Client: The target is dihydroneopterin aldolase from unclassified Betaproteobacteria: MSLLTTKEFTDCRCIFFDELELSARIGVHPEEQNRTQKILVWLKLYLPQKNASSPSDNIKHVLDYDNVRAGITAIVSERHFYLQETLIDKIAAFCIELRNIKAVEVKIAKVEAYENCKAVGIEVIKWK

The starting nanobody, numbered sequentially along its chain, is: QVQLVESGGGSVQAGGSLRLSCAASGQIFRIKQTGWFRQAPGKEREGVAALLGGGILTYYADSVKGRFTVSLDNAKNTVYLQMNSLKPEDTALYYCAAAYEIDSEFNYEDEYDYWGQGTQVTVSA

Consultant: Every structure and binding outcome here comes from prediction rather than measurement.

Client: Would leucine in place of the binder's Glu101, in CDR3, be a step backward?

Consultant: Yes, predicted binding worsens. The mutation trades a negative charge for a hydrocarbon side chain, but neither version settles reliably on the target, so no contact explains the decline.

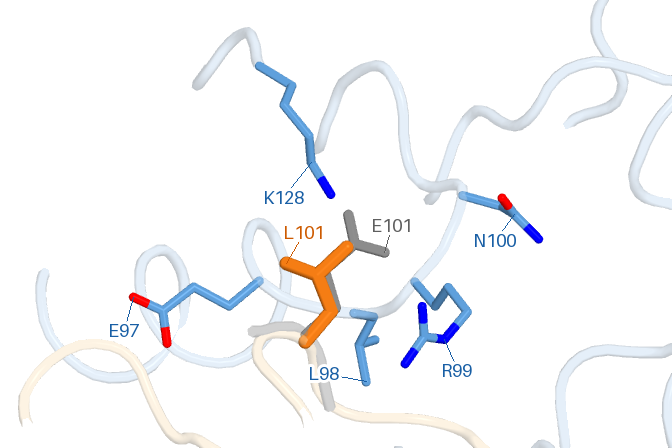
Leucine in place of Glu101, near target Arg99 and Lys128, with the old side chain gray, the new one orange and target residues blue. Dashes in these pictures mark polar contacts in a single prediction; the text follows the consensus of the predictions, so the two can differ.

Client: Would glutamine in place of Leu57, in the binder's CDR2, tighten or loosen the grip?

Consultant: Loosen it, by prediction. Glutamine is polar where leucine is greasy, though with the docking uncertain before and after, I cannot point to a lost contact.

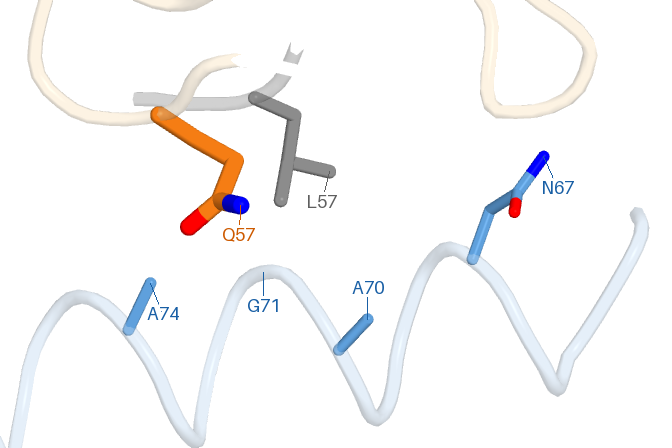
Glutamine in place of Leu57, near target Asn67, Ala70 and Gly71.

Client: Does binding rise with glutamate in place of Asp110, in the binder's CDR3?

Consultant: No, it is predicted to stay flat. The side chain grows slightly and keeps its charge, and the binder's placement remains unresolved.

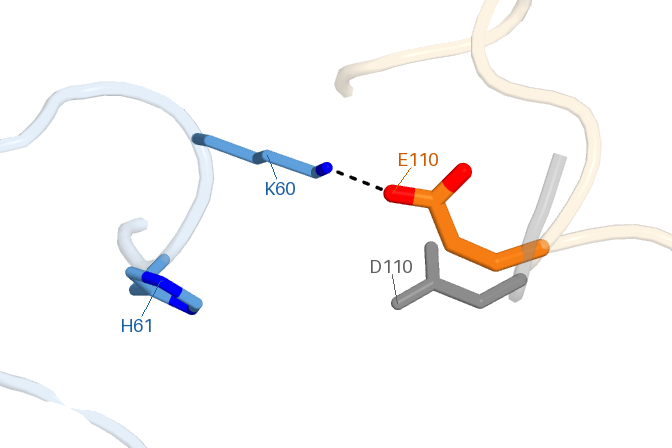
Glutamate in place of Asp110, near target Lys60 and His61.

Client: Say we put glutamate in place of the binder's Leu57. Gain, loss, or no real change?

Consultant: A predicted loss, again without a trustworthy complex to inspect. Since glutamine also fares worse, this position may prefer a nonpolar side chain.

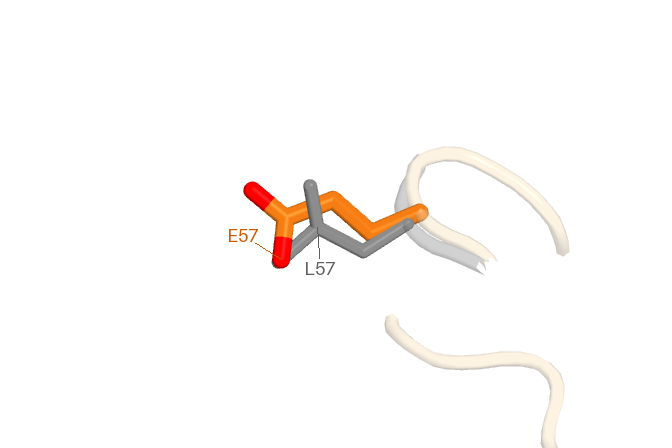
Glutamate in place of Leu57, with the old binder laid onto the new pose and no target residue close enough to draw.

Client: Would glutamine in place of the binder's Asp110 set us back?

Consultant: No, the prediction is more like standing still. The docking stays uncertain, and removing this charge matters as little as moving it farther out. The starting design remains the running best.

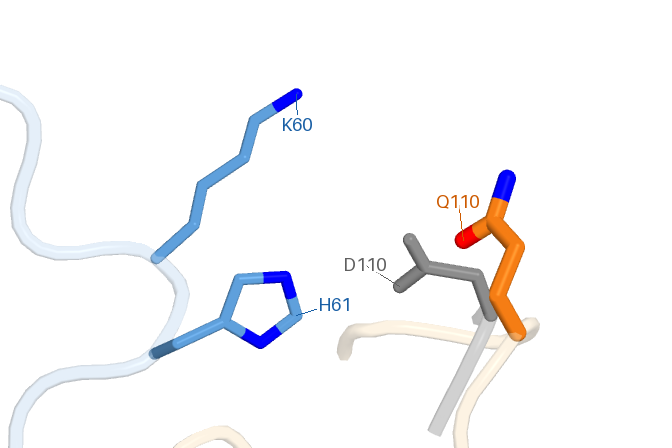
Glutamine in place of Asp110, near target Lys60 and His61.

Client: Would isoleucine in place of Glu111, in the binder's CDR3, strengthen or weaken its hold?

Consultant: Strengthen it, in the prediction, and this mutant becomes the running best. The binder now takes up a definite position, with Ile111 making a backbone hydrogen bond to the target's Arg99. Glutamate has the same backbone, so the benefit may be indirect: isoleucine, branched close to the main chain, could steady the loop.

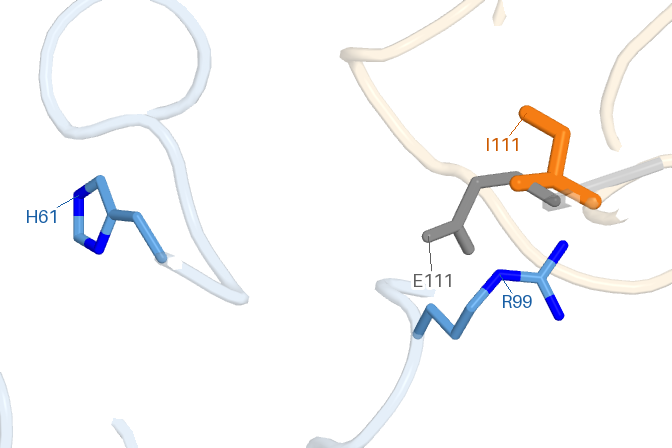
Isoleucine in place of Glu111, near target His61 and Arg99.

Client: Tell me whether binding rises with tryptophan in place of Asp103, in the binder's CDR3.

Consultant: No, predicted binding falls sharply. Asp103 forms a salt bridge with the target's Arg99, and with tryptophan the complex no longer comes together convincingly. A bulky, neutral ring cannot supply that charge pairing, which probably helps anchor the loop.

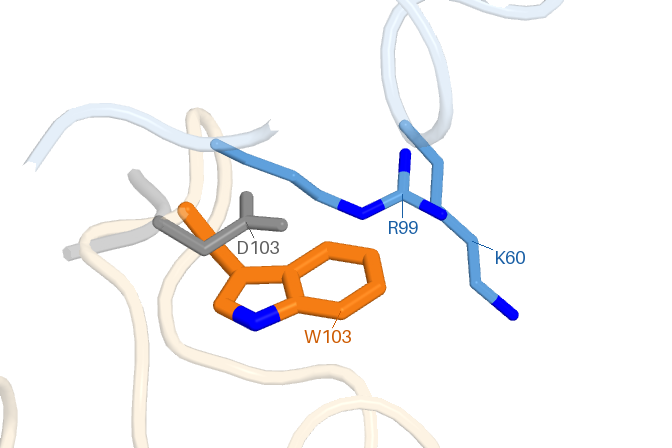
Tryptophan in place of Asp103, near target Lys60 and Arg99.

Client: Suppose the binder gets arginine in place of Lys32 in CDR1 and leucine in place of Tyr59 in CDR2. Gain, loss, or neither?

Consultant: No real change is predicted, so neither mutation is kept. Arginine, also positive, preserves lysine's packing and salt bridge with the target's Glu97. Tyr59 rests against the target's Asn67 and hydrogen bonds to it, whereas leucine only grazes it. The binder's Leu57 picks up contact with Asn67, perhaps compensating, but the two mutations' effects cannot be separated.

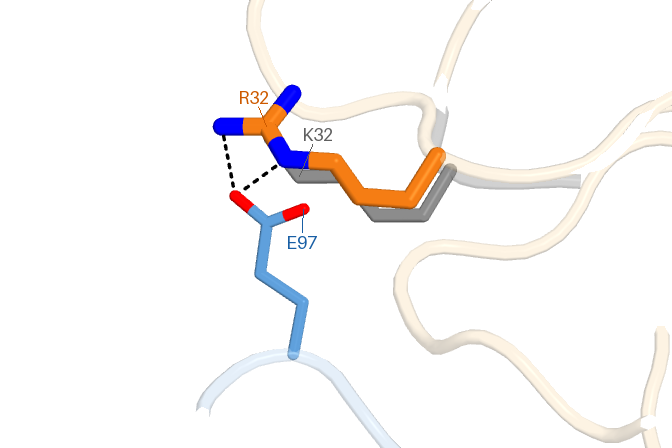
Arginine in place of Lys32, beside target Glu97.

Client: Would leucine in place of the binder's Ile111 be a step backward?

Consultant: Yes, modelled binding worsens. The docking turns uncertain, taking with it the backbone hydrogen bond to the target's Arg99. These side chains are isomers, so greasiness alone seems insufficient, and the position of the branch may be what counts.

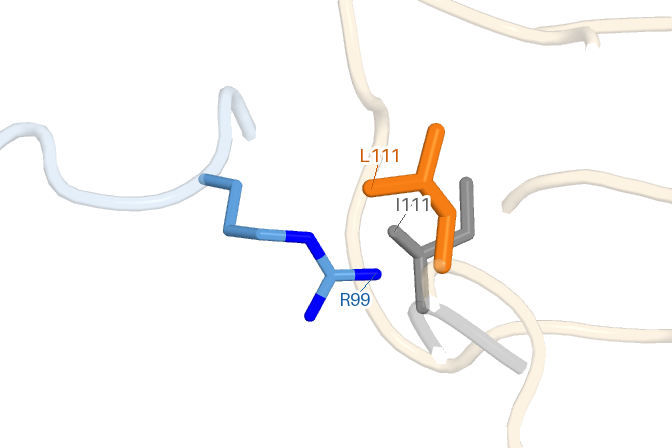
Leucine in place of Ile111, near target Arg99.

Client: Would proline in place of the binder's Leu57 tighten or loosen the grip?

Consultant: Loosen it greatly, according to the prediction. In the running best, Leu57 lies against the target's Ala70, Gly71 and Phe94, a nonpolar helical surface. With proline, no dependable arrangement emerges. Its short ring probably cannot cover that patch and may also distort CDR2.

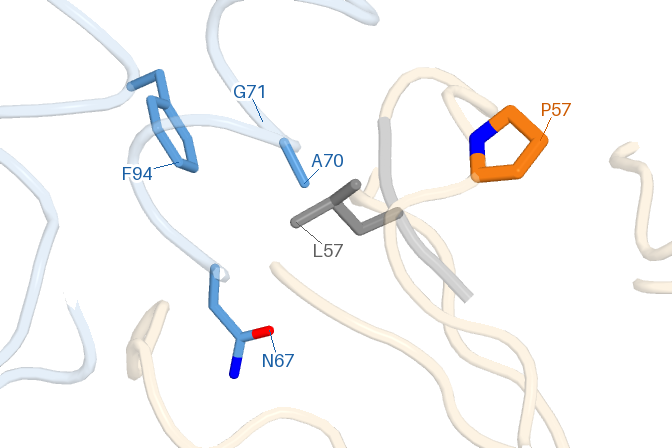
Proline in place of Leu57, near target Ala70, Gly71 and Phe94.

Client: Does binding rise with tyrosine in place of Leu57 and aspartate in place of Glu101 in the binder?

Consultant: No, it drops steeply in the prediction, and the binder loses its defined position. Glu101 lies along the target's Arg99 and forms salt bridges with both Arg99 and Lys128, which the shorter aspartate may struggle to reach. Tyrosine may also fit poorly on leucine's patch, so this mutant cannot assign the blame.

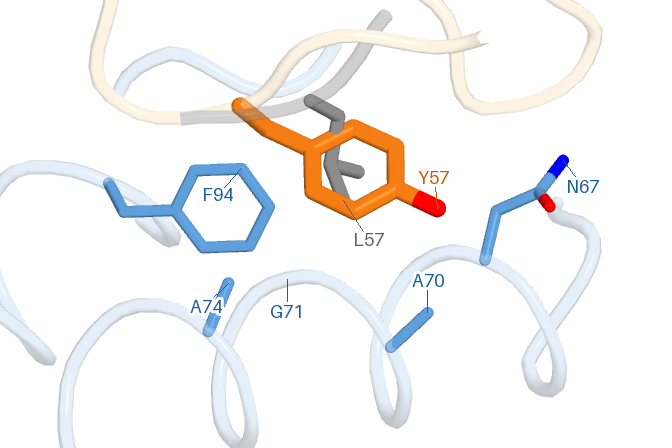
Tyrosine in place of Leu57, near target Ala70, Gly71 and Phe94.

Client: Say we give the binder threonine in place of Ile28 in CDR1 and leucine in place of Ser104 in CDR3. Gain, loss, or no real change?

Consultant: A predicted gain, and both mutations enter the running best. Ser104 touches and hydrogen bonds to the target's Asn67. Leucine gives up that bond but nestles against the target's Asn67, Val68 and Leu98, plausibly burying more nonpolar surface. Position 28 has no lasting target contact with either residue. The contacts therefore point toward position 104, although the pair does not isolate it.

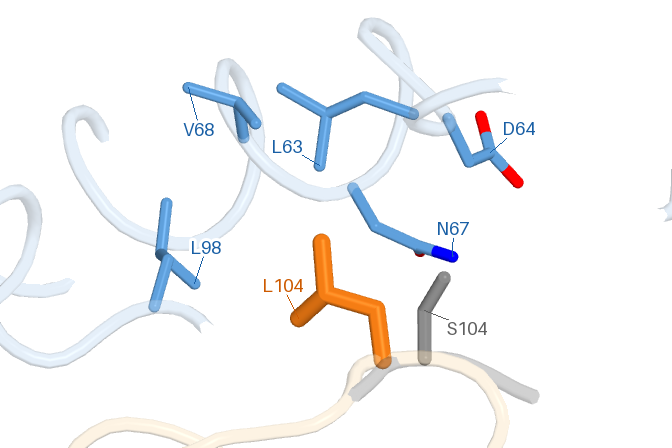
Leucine in place of Ser104, near target Asn67, Val68 and Leu98.

Client: Would serine in place of Phe29, in the binder's CDR1, set us back?

Consultant: No, predicted binding is about the same. Neither side chain keeps in touch with the target, which probably explains why losing a whole aromatic ring matters so little.

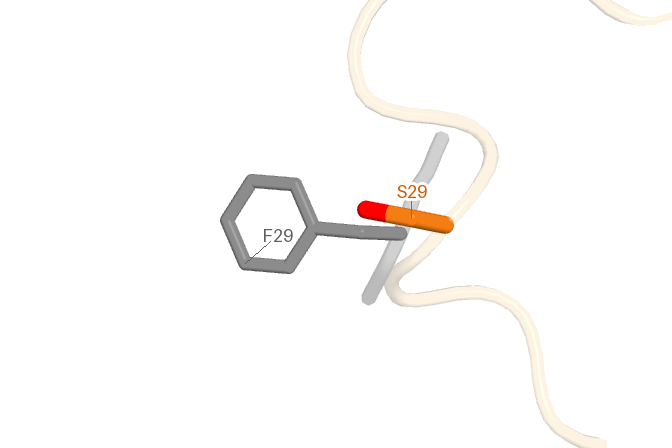
Serine in place of Phe29, with no target residue close enough to draw.

Client: Would tyrosine in place of the binder's Leu57, this time alone, strengthen or weaken its hold?

Consultant: Weaken it considerably, by prediction. Leucine reaches the target's Ala70, Gly71 and Phe94, but tyrosine keeps only Ala70, and the binder's neighboring Ile56 loses Phe94 too. The long, flat ring seems to unseat CDR2. Taken with the other mutations here, this suggests the patch needs leucine's shape as well as its nonpolar character.

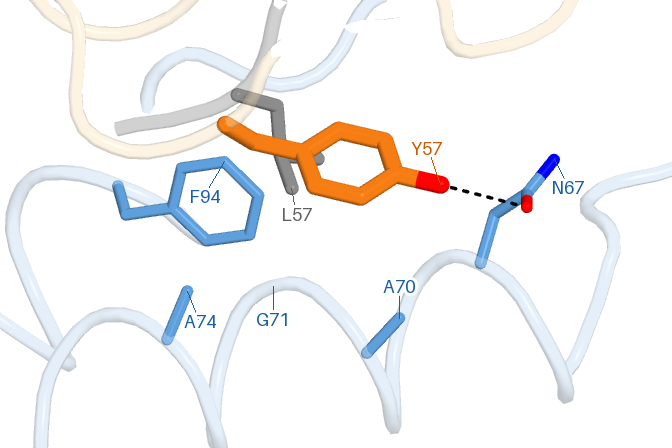
Tyrosine in place of Leu57, near target Asn67, Ala70, Gly71 and Phe94.

Client: Tell me whether binding rises with arginine in place of Glu101 and lysine in place of Leu104 in the binder.

Consultant: No, computed binding falls a long way, and no reliable complex remains. Arginine puts a positive charge where glutamate pairs with the target's positive Arg99 and Lys128. Lysine brings a charge to where leucine meets the target's nonpolar Val68 and Leu98. Either could be responsible, or both.

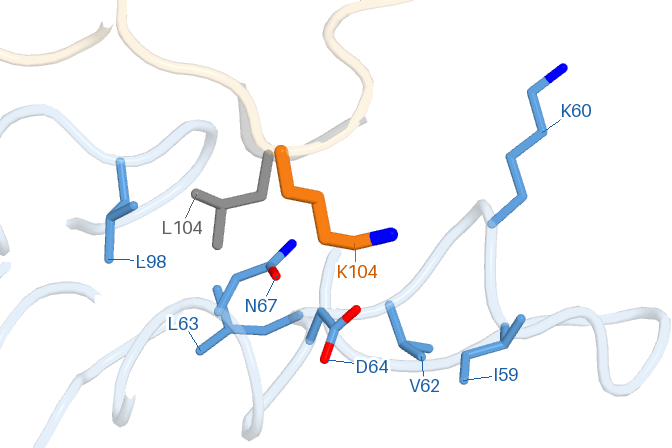
Lysine in place of Leu104, near target Leu63, Asp64, Asn67 and Leu98.

Client: Suppose we put tyrosine in place of the binder's Leu104. Gain, loss, or neither?

Consultant: Neither, in the prediction, so leucine stays. Tyrosine retains the contacts with the target's Asn67, Val68 and Leu98 and adds a hydrogen bond to Asn67's backbone. The binder's Tyr108 gains a hydrogen bond to the target's Lys60, and the binder's Glu105 no longer sits near the target's like-charged Asp64. However, the binder's Leu57 loses the target's Phe94, which may offset those gains.

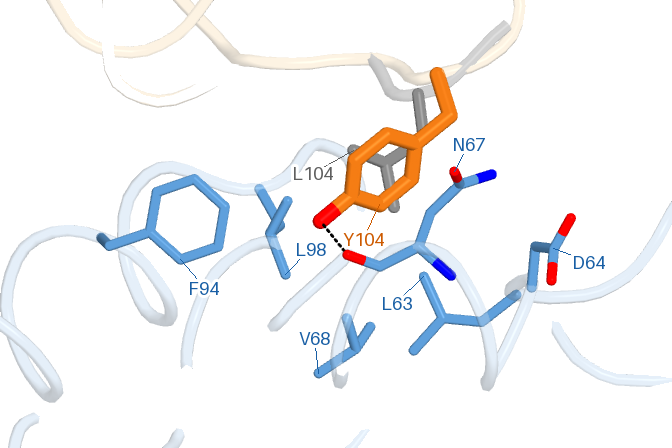
Tyrosine in place of Leu104, near target Asn67, Val68, Phe94 and Leu98.

Client: Would phenylalanine in place of the binder's Leu104 be a step backward?

Consultant: No, a large predicted step forward, making this the running best. The ring keeps leucine's contacts with the target's Asn67, Val68 and Leu98 and extends to Leu63 and Phe94. The binder's Glu105 again escapes the target's Asp64, but that also happens with tyrosine, so fuller nonpolar packing is the likelier cause. Tyrosine's hydroxyl may keep its ring from seating the same way.

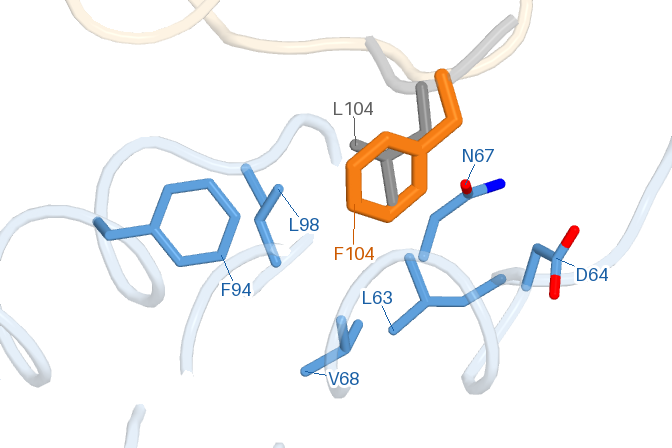
Phenylalanine in place of Leu104, near target Leu63, Val68, Phe94 and Leu98.

Client: Which design is best overall?

Consultant: That phenylalanine mutant, which has a confidently modelled interface and is predicted to bind far better than the start. It carries threonine in place of Ile28, phenylalanine in place of Ser104 and isoleucine in place of Glu111.

Its sequence is: QVQLVESGGGSVQAGGSLRLSCAASGQTFRIKQTGWFRQAPGKEREGVAALLGGGILTYYADSVKGRFTVSLDNAKNTVYLQMNSLKPEDTALYYCAAAYEIDFEFNYEDIYDYWGQGTQVTVSA

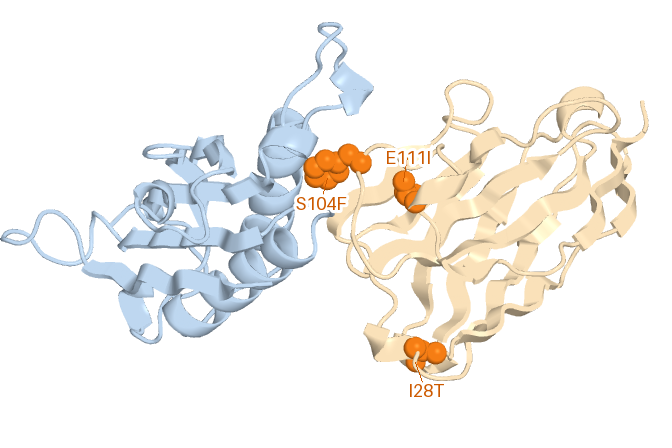
The whole final complex, with the target pale blue, the binder pale orange and side chains that differ from the start as orange spheres.

Client: What does this target want from a binder?

Consultant: The predictions favor nonpolar packing around the target's Phe94, flanked by matched charges. The binder's Phe104 fills the site lined by Leu63, Val68, Phe94 and Leu98, while its Ile56 and Leu57 cover the adjoining surface around Gly71. Binder Ile102 also packs against Phe94 and Leu98 and pairs its backbone with the target's Glu97 and Arg99, though no mutant tests it.

Around that core, the predictions favor the binder's acidic Glu101 and Asp103 facing the target's Arg99, with Glu101 also reaching Lys128. They favor isoleucine at binder position 111, and either lysine or arginine at 32 pairs with the target's Glu97. Binder positions 29 and 110 appear tolerant of the mutations tried.

They argue against polar residues, proline or tyrosine at binder position 57, against giving up the acids at 101 and 103, and against leucine at 111. At 104, they favor a plain aromatic ring that packs well over a side chain that adds a hydrogen bond.